# Tuning a minibinder against bleomycin resistance protein

Bleomycin resistance protein is a bacterial protein that protects cells by sequestering the antibiotic bleomycin. The site considered here is a stretch of β-sheet with its neighboring loops and the start of the chain, a surface that mixes aromatic, polar and charged side chains.

The target sequence: MKKVTQHVIPAVRVASYALSRPYYEKLGFRELWTHQFEPGHPVFAAIARGDMQIFLTEHVGDCAFGALVHFYVDDVDAVHAEFVRQGLHVTEPPGNDLGPSVRNMLMVDPDGNRLSFITVTEL

The starting binder, 81 residues long: NKEKEKELEEKAKRFAKKIFKEWKEENPELGLTDKDYELLLKIAKTAIKQMEERGLELDDDEIEFLLVQIFTYALWYVRNR

Backbone model:
């Protein structure tokens, strides 16, 4: 049996899950589940890109807008190419300003949450 | 499609019963009630249908973990709101 190994799952605040979902789908996230207590109530959702799960929440009291989340990926240049192909705006394209072993790209979602995609190369 | 819906509902009942029994045994201080079970069952029915619609290939442990995530959030929210 395969066990789920993620031990920390951040929640990211969104104003409208219906509007955020297509943005995150273009980033390569799949919807795992959504929850509403009643139709029309705030949505709480789990989405994942590969093994990297996060929550998106419409609930005001859960967290504030403007999160920062790091996603460590094997090849951020390949991820960047896919995002460009999807028509996404890339706020900061992949760069090595922090050193030759760290390559990062910044995306900003419709609510102002910062999503950093990072490749760390072993020397 | 009537048989598929019945199959998914029976699957949801199986997971809900297992999770509720274990939680009740492990956490008697929570005072879990029949209404809490009905919340869990509603969650399981909705989530398992969503997982099927998404074509997720999940084993039983993975399904249980996702259901526990939802139930943990929903129960906490209802009780502490």

All structures here are models, and every effect on binding is a computed estimate that no experiment has checked. Each variant is made from, and compared with, the working design, meaning the best one so far.

## Glu62Leu

Binder Glu62, in helix 3, rests against the target's Val4. How does hydrophobic leucine fare there? The mutation is predicted to diminish binding and is dropped. The binder can no longer be placed reliably, so there are no trustworthy contacts to explain why.

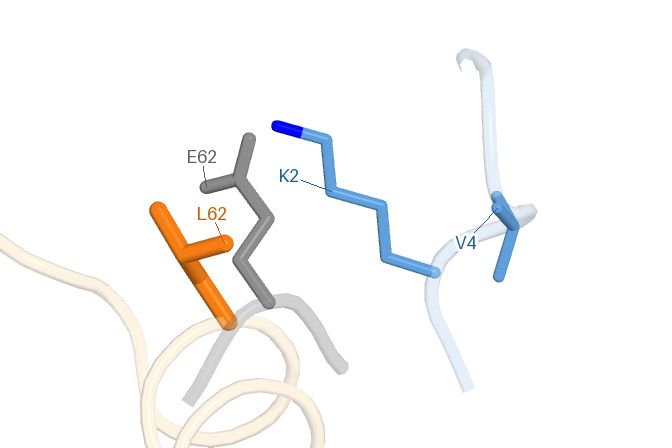
Glu62Leu, with the old side chain in gray, the new one in orange, and target Lys2 and Val4 in blue. These views use one predicted model apiece and draw its polar contacts as dashes; some don't hold up in repeat predictions, and the text doesn't count them.

## Ala74Trp

What if Ala74, which meets target Phe37 from helix 3, becomes tryptophan? This variant underperforms in silico, and no convincing bound arrangement emerges. Aromatic rings often pair well, but the space here may be too small for one so large.

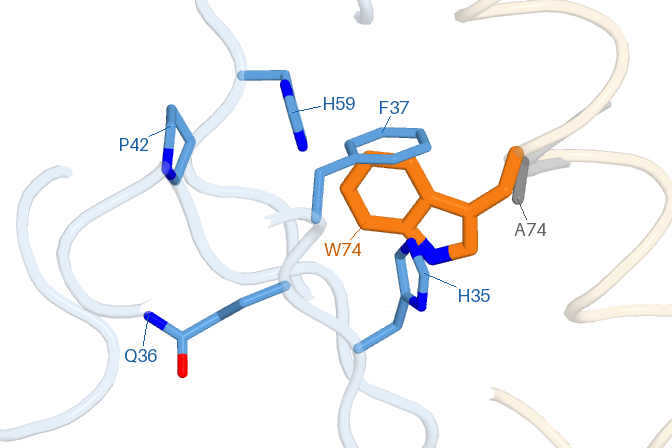
Ala74Trp laid onto the earlier design's pose, with target His35, Gln36, Phe37, Pro42 and His59.

## Tyr77Lys

Tyr77, further along helix 3, lies against target Phe37 and His59. What does lysine do in its place? Predicted binding is essentially unchanged, so the starting design stays. Lys77 keeps both contacts and adds a salt bridge to target Asp62, which may just offset the loss of the ring.

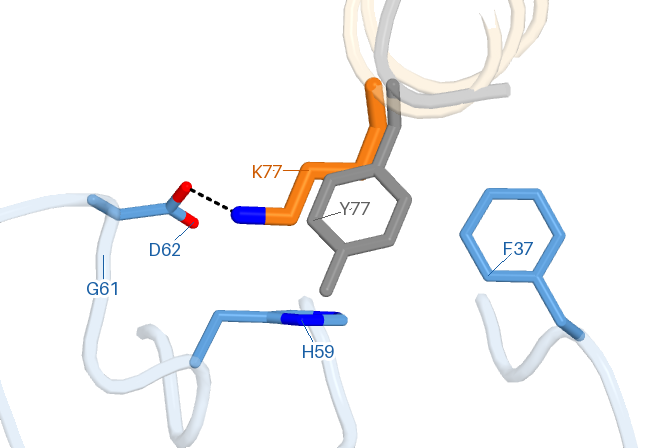
Tyr77Lys beside target Phe37, His59, Gly61 and Asp62.

## Arg54Lys and Tyr77Lys

Arg54 in helix 2 forms a salt bridge with target Glu31, while Tyr77 touches target Phe37 and His59. What happens when both become lysine? The pair is predicted to boost binding and enters the working design.

Lys54 keeps its bridge, and Lys77 again adds one to target Asp62. Binder Leu56 loses contact with target Leu32, as does binder Gln69 with target Phe55. Since Tyr77Lys alone is neutral, the gain appears to need Lys54, whether by itself or in combination.

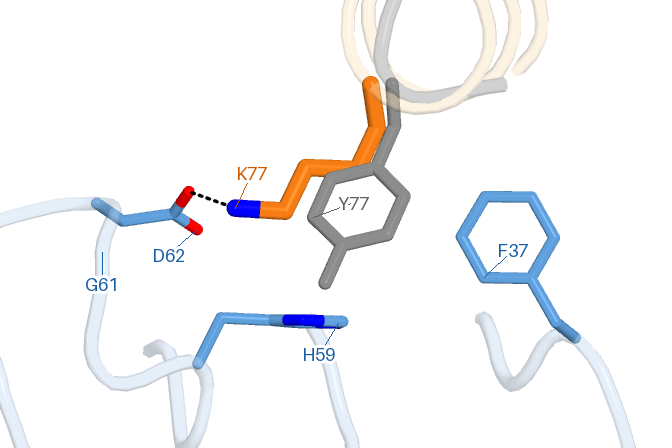
Tyr77Lys in the double variant, with target Phe37, His59, Gly61 and Asp62.

## Leu39Met

Leu39 reaches target Phe37 from helix 2. How does the more flexible methionine compare? Predicted binding is improved, and Met39 is carried forward. It only grazes Phe37, so the contacts do not account for the gain.

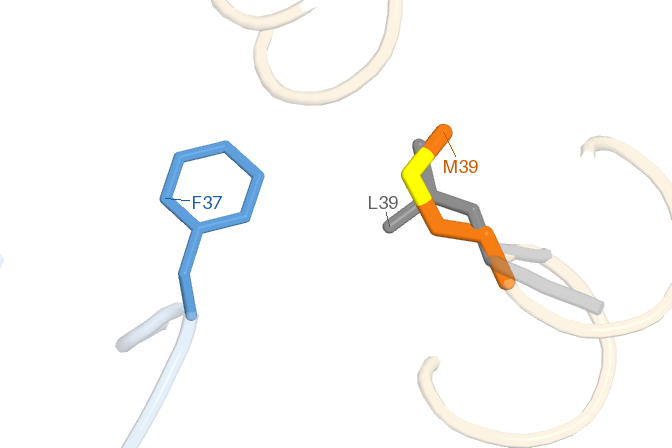
Leu39Met next to target Phe37.

## Ile43Gly and Leu66Trp

Ile43 in helix 2 touches target His35, and Leu66 in helix 3 touches target Trp33. What comes of shrinking the first to glycine and enlarging the second to tryptophan? Together they are predicted to be harmful, and neither is kept.

Gly43 has no lasting partner, although Trp66 reaches target Leu32 as well as Trp33, and binder Ala74 picks up target His35. Glycine may weaken the helix or tryptophan may fit awkwardly, but this variant cannot separate the two.

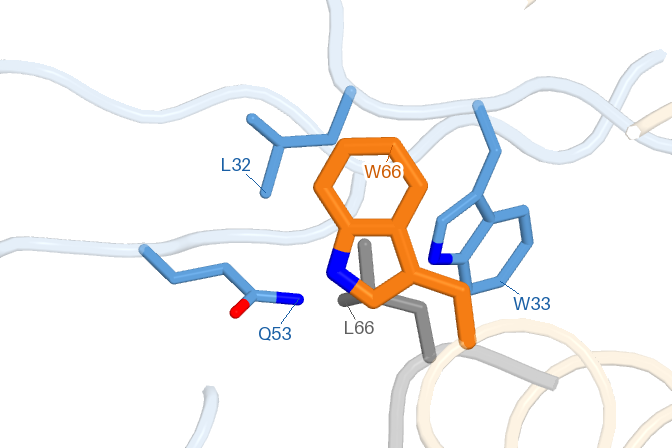
Leu66Trp among target Leu32, Trp33 and Gln53.

## Gln50His and Asp61Trp

Gln50 in helix 2 hydrogen bonds to the backbone and side chain of target Thr34, while Asp61 in helix 3 skims target Met1 and Lys2. How do histidine and tryptophan serve in their places? They are predicted to destabilize the complex severely, leaving the binder's position uncertain. Histidine may fail to reproduce glutamine's bonding geometry, though the tryptophan could also be responsible.

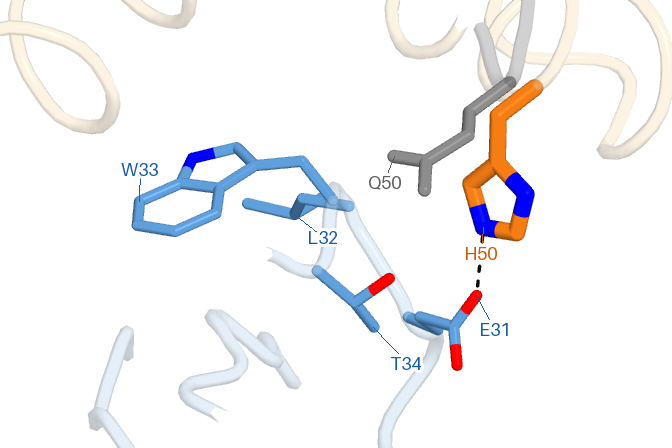
Gln50His alongside target Glu31, Leu32, Trp33 and Thr34.

## Ala74Ile and Val78Ile

Ala74 and Val78, a turn apart on helix 3, both meet target Phe37. What if each becomes isoleucine? Predicted binding is reduced.

Both still touch Phe37, Ile74 adds target His35, and binder Leu66 gains target Leu32. However, binder Ile43 and Ile70 lose His35, and binder Tyr73 loses target His59. The combined bulk may displace neighboring side chains.

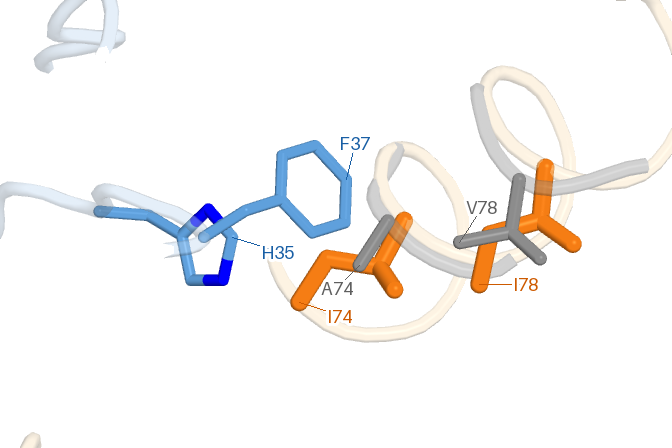
Ala74Ile and Val78Ile with target His35 and Phe37.

## Asp59Asn

Asp59 sits in a binder loop without a consistent partner on the target. Does trading its charge for asparagine's amide matter? The swap is predicted to be harmless, but offers no clear gain and is not kept. Asn59 is similarly unengaged, which probably explains the indifference.

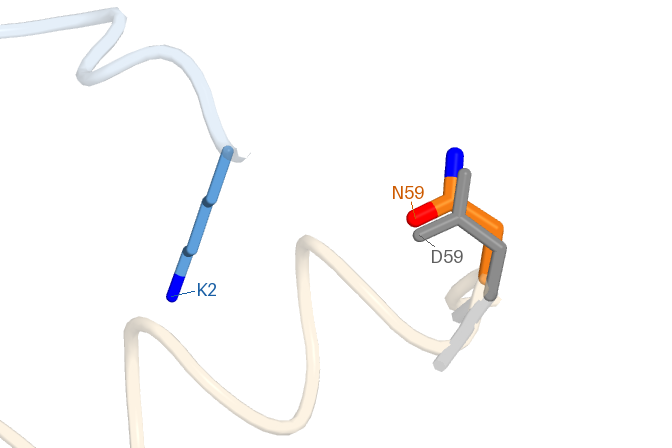
Asp59Asn, with target Lys2.

## Gln50Lys and Asp61Glu

Binder Gln50 bonds to target Thr34, and binder Asp61 brushes target Met1 and Lys2. What do lysine and glutamate bring? The variant underperforms the working design in silico.

Lys50 bonds to the Thr34 side chain and forms a salt bridge with target Glu31, but the backbone bond is gone, and Glu61 holds nothing consistently. Binder Lys54 lies less snugly against Glu31, binder Gln69 loses its bond to target Trp33, and binder Ala74 gains target His35. The new bridge may be poor compensation for the backbone bond, although neither mutation is tested alone.

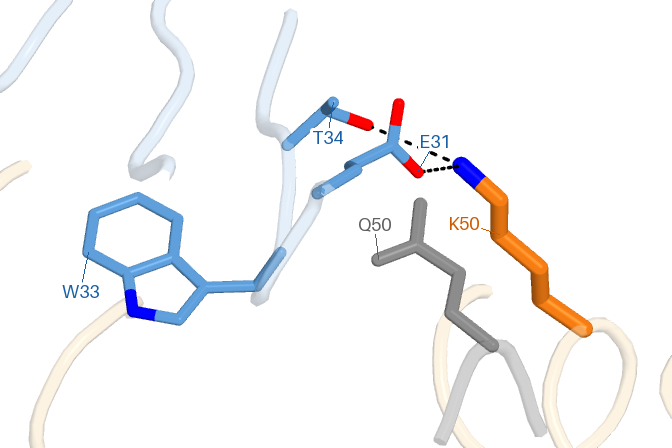
Gln50Lys near target Glu31, Trp33 and Thr34.

## Gln50Leu and Ile70Trp

Ile70 in helix 3 nestles against target Trp33 and His35. What if it becomes tryptophan while Gln50, the partner of target Thr34, becomes leucine? Predicted binding falls sharply, and the model finds no dependable placement. Leucine's side chain cannot hydrogen bond, and tryptophan may crowd the target's rings, so either could be the cause.

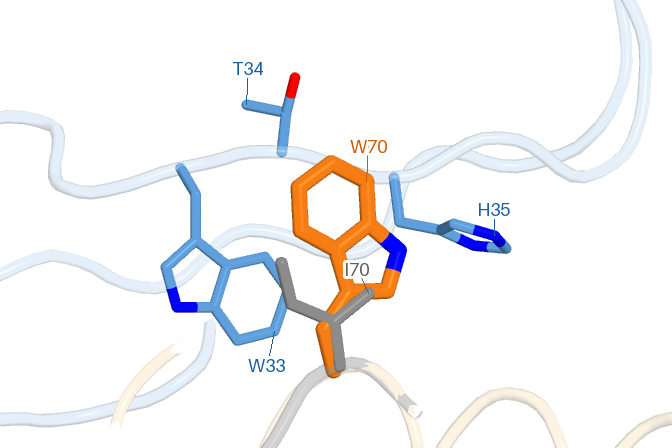
Ile70Trp with target Trp33, Thr34 and His35.

## Ile43His

Binder Ile43 leans on target His35. How does a histidine of the binder's own perform there? It is predicted to diminish binding.

His43 keeps the contact and adds a hydrogen bond to His35, while binder Tyr73 gains His35 and binder Leu66 gains target Leu32. These additions do not explain the loss. Perhaps isoleucine better supports the binder's own fold.

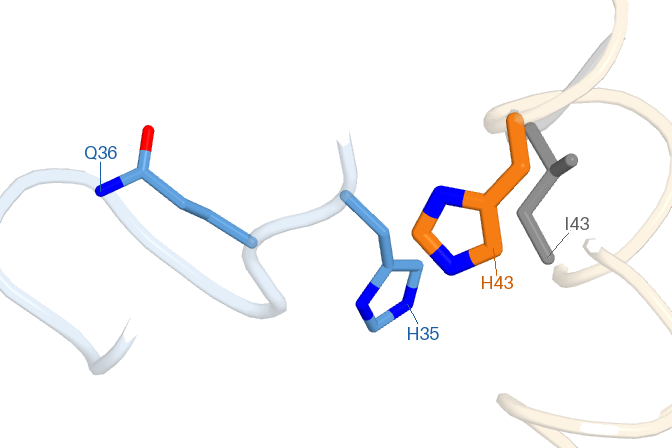
Ile43His beside target His35 and Gln36.

## Glu62Trp

In the working design, Glu62 makes only glancing contact with target Lys2. What difference does tryptophan make? The mutation is predicted to be harmful. Trp62 merely skims target Lys3. As leucine also fares worse here, the position may prefer a charged, water-friendly side chain.

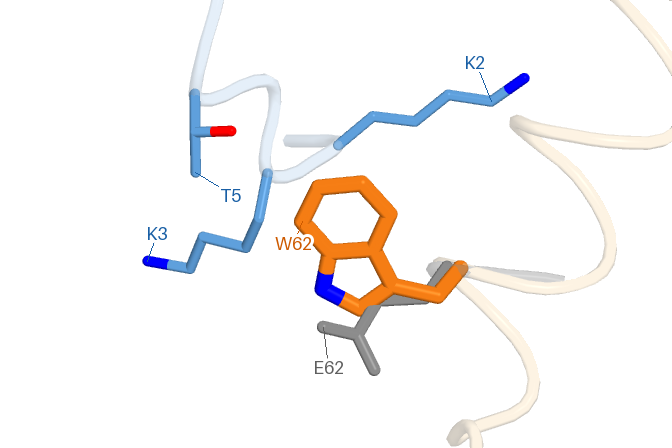
Glu62Trp near target Lys2, Lys3 and Thr5.

## Lys54Ala

Binder Lys54 lies along target Glu31 and pairs with its charge. What follows from trimming it to alanine? Predicted binding is greatly reduced, and the bound arrangement becomes unreliable. Arginine and lysine both form the salt bridge and alanine cannot, which suggests that a long, positive side chain matters here.

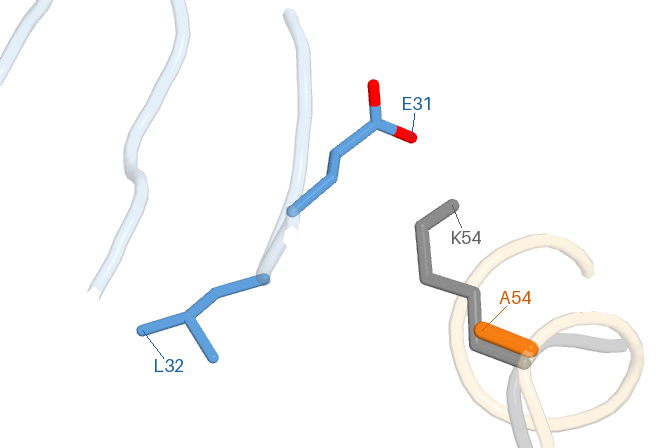
Lys54Ala with target Glu31 and Leu32.

## Trp76Lys

Trp76 in helix 3 lightly brushes target Asp62. How does a positive lysine do near that acid? It is predicted to destabilize the complex markedly. Lys76 forms no persistent contact with the target. Losing so faint a touch hardly explains the drop, so tryptophan may instead be supporting the binder's own structure.

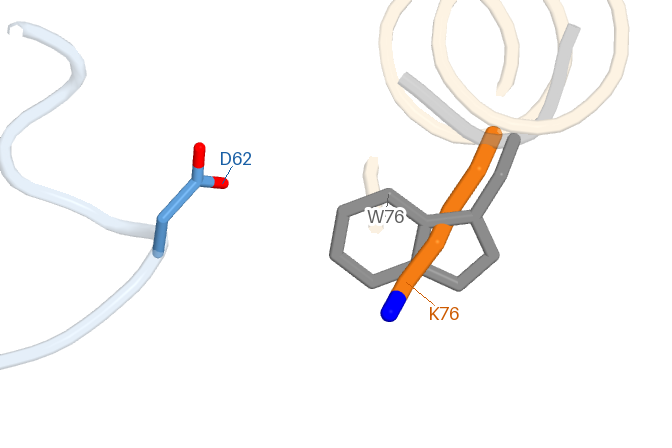
Trp76Lys and target Asp62.

## Ile70Met

Binder Ile70 contacts target Trp33 and His35. What happens with unbranched methionine? The variant underperforms in silico. Met70 touches the same residues, so the contacts leave the result unexplained, though the stiffer isoleucine may fit this surface more closely.

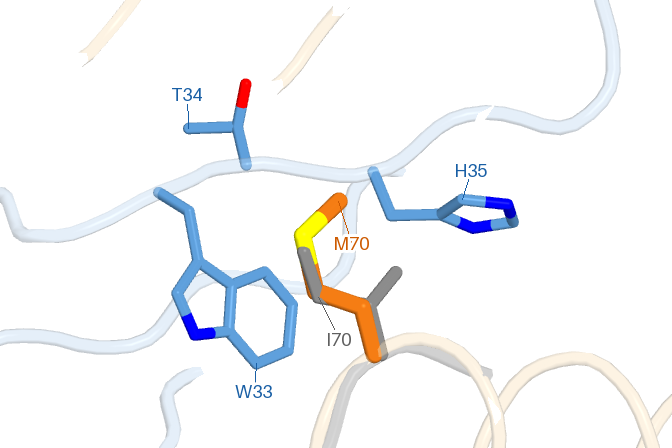
Ile70Met alongside target Trp33, Thr34 and His35.

## Ala74Val

What about valine for binder Ala74, next to target Phe37? Predicted binding stays about level, and alanine remains.

Val74 keeps Phe37 and adds target His35, while binder Leu66 gains target Leu32. In exchange, binder Ile43 loses His35 and binder Tyr73 loses target His59. A modest increase in size seems tolerable, with gains and losses roughly canceling.

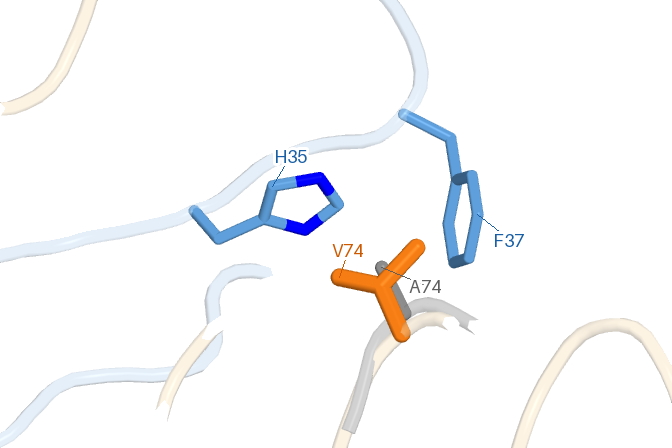
Ala74Val with target His35 and Phe37.

## Leu66Gln

Binder Leu66 rests on target Trp33. How does polar glutamine fare at this hydrophobic contact? It is predicted to boost binding substantially and joins the working design.

Gln66 still lies against Trp33 and now hydrogen bonds to both it and target Gln53. Binder Gln50 settles against Trp33, and binder Phe65 reaches target Ile9. Meanwhile, binder Gln69 gives up its bond to Trp33, binder Ile43 leaves target His35, and Gln50 keeps only its backbone bond to target Thr34.

The likely lesson is that tryptophan offers a ring NH as well as a greasy face. Glutamine can cover part of the ring while satisfying nearby polar groups, which leucine cannot do.

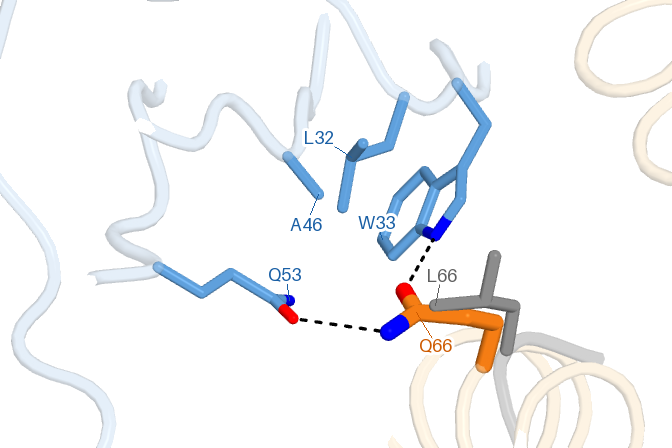
Leu66Gln among target Leu32, Trp33, Ala46 and Gln53.

## Asn27Tyr

Asn27, in a binder loop, has no regular contact with the target. Does tyrosine change anything? Predicted binding is much the same, and the mutation is not adopted. Tyr27 also stays clear of the target, probably too far away to matter.

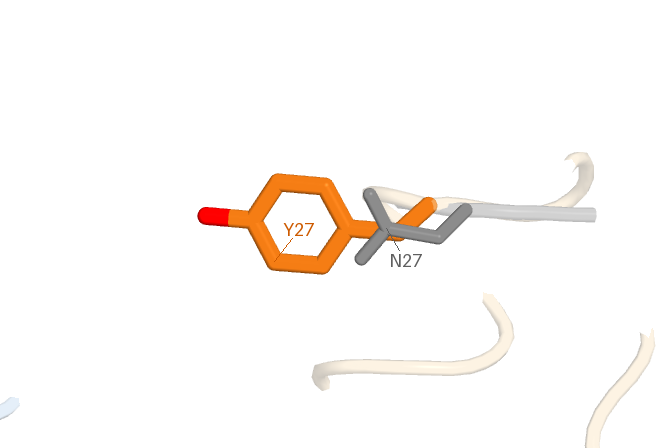
Asn27Tyr, with no target residue close enough to be drawn.

## The final design

The best design carries Leu39Met, Arg54Lys, Leu66Gln and Tyr77Lys. It far outperforms the starting binder in silico, and its interface is modeled with confidence.

Its sequence: NKEKEKELEEKAKRFAKKIFKEWKEENPELGLTDKDYEMLLKIAKTAIKQMEEKGLELDDDEIEFQLVQIFTYALWKVRNR

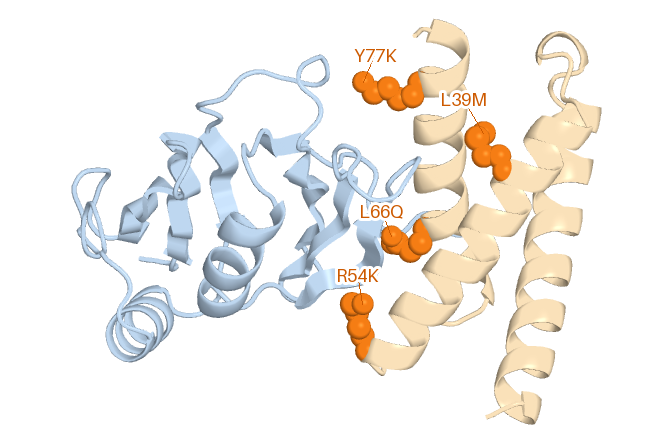
The whole final complex, with the target in pale blue, the binder in pale orange, and side chains that differ from the start as orange spheres.

## What this target wants from a binder

At the center of the site, the predictions favor polar side chains that can also lie against aromatic rings. Binder Gln66 bonds to target Trp33 and Gln53, and binder Gln69 bonds to Gln53 while touching target Ile9 and Phe55. Binder Gln50 holds the backbone of target Thr34 and looks worth keeping, although it is only ever replaced alongside another mutation.

On either side, the models pair target acids with positive charges. Binder position 54 appears to need a long basic side chain for target Glu31. Binder Lys77 pairs with target Asp62, though tyrosine does about as well when that swap is made alone. Binder Tyr73 also bonds to Asp62 and contacts target Phe44 and His59.

Elsewhere, the predictions favor isoleucine at binder position 70, against target Trp33 and His35, and compact residues facing target Phe37: alanine or valine at 74 and valine at 78. Binder Leu56 covers target Arg30 and Leu32, and binder Phe65 covers target Val4 and Ile9. Met39 and Trp76 are preferred in the binder for reasons their contacts do not reveal.

The computed results argue against crowding the surface around target His35 and Phe37, putting hydrophobic residues at binder position 62, or cutting position 54 back to alanine. Every variant that introduces a tryptophan has weaker predicted binding, and several others gain contacts yet fare worse. In these models, matching the target's shape and polar groups counts for more than adding bulk.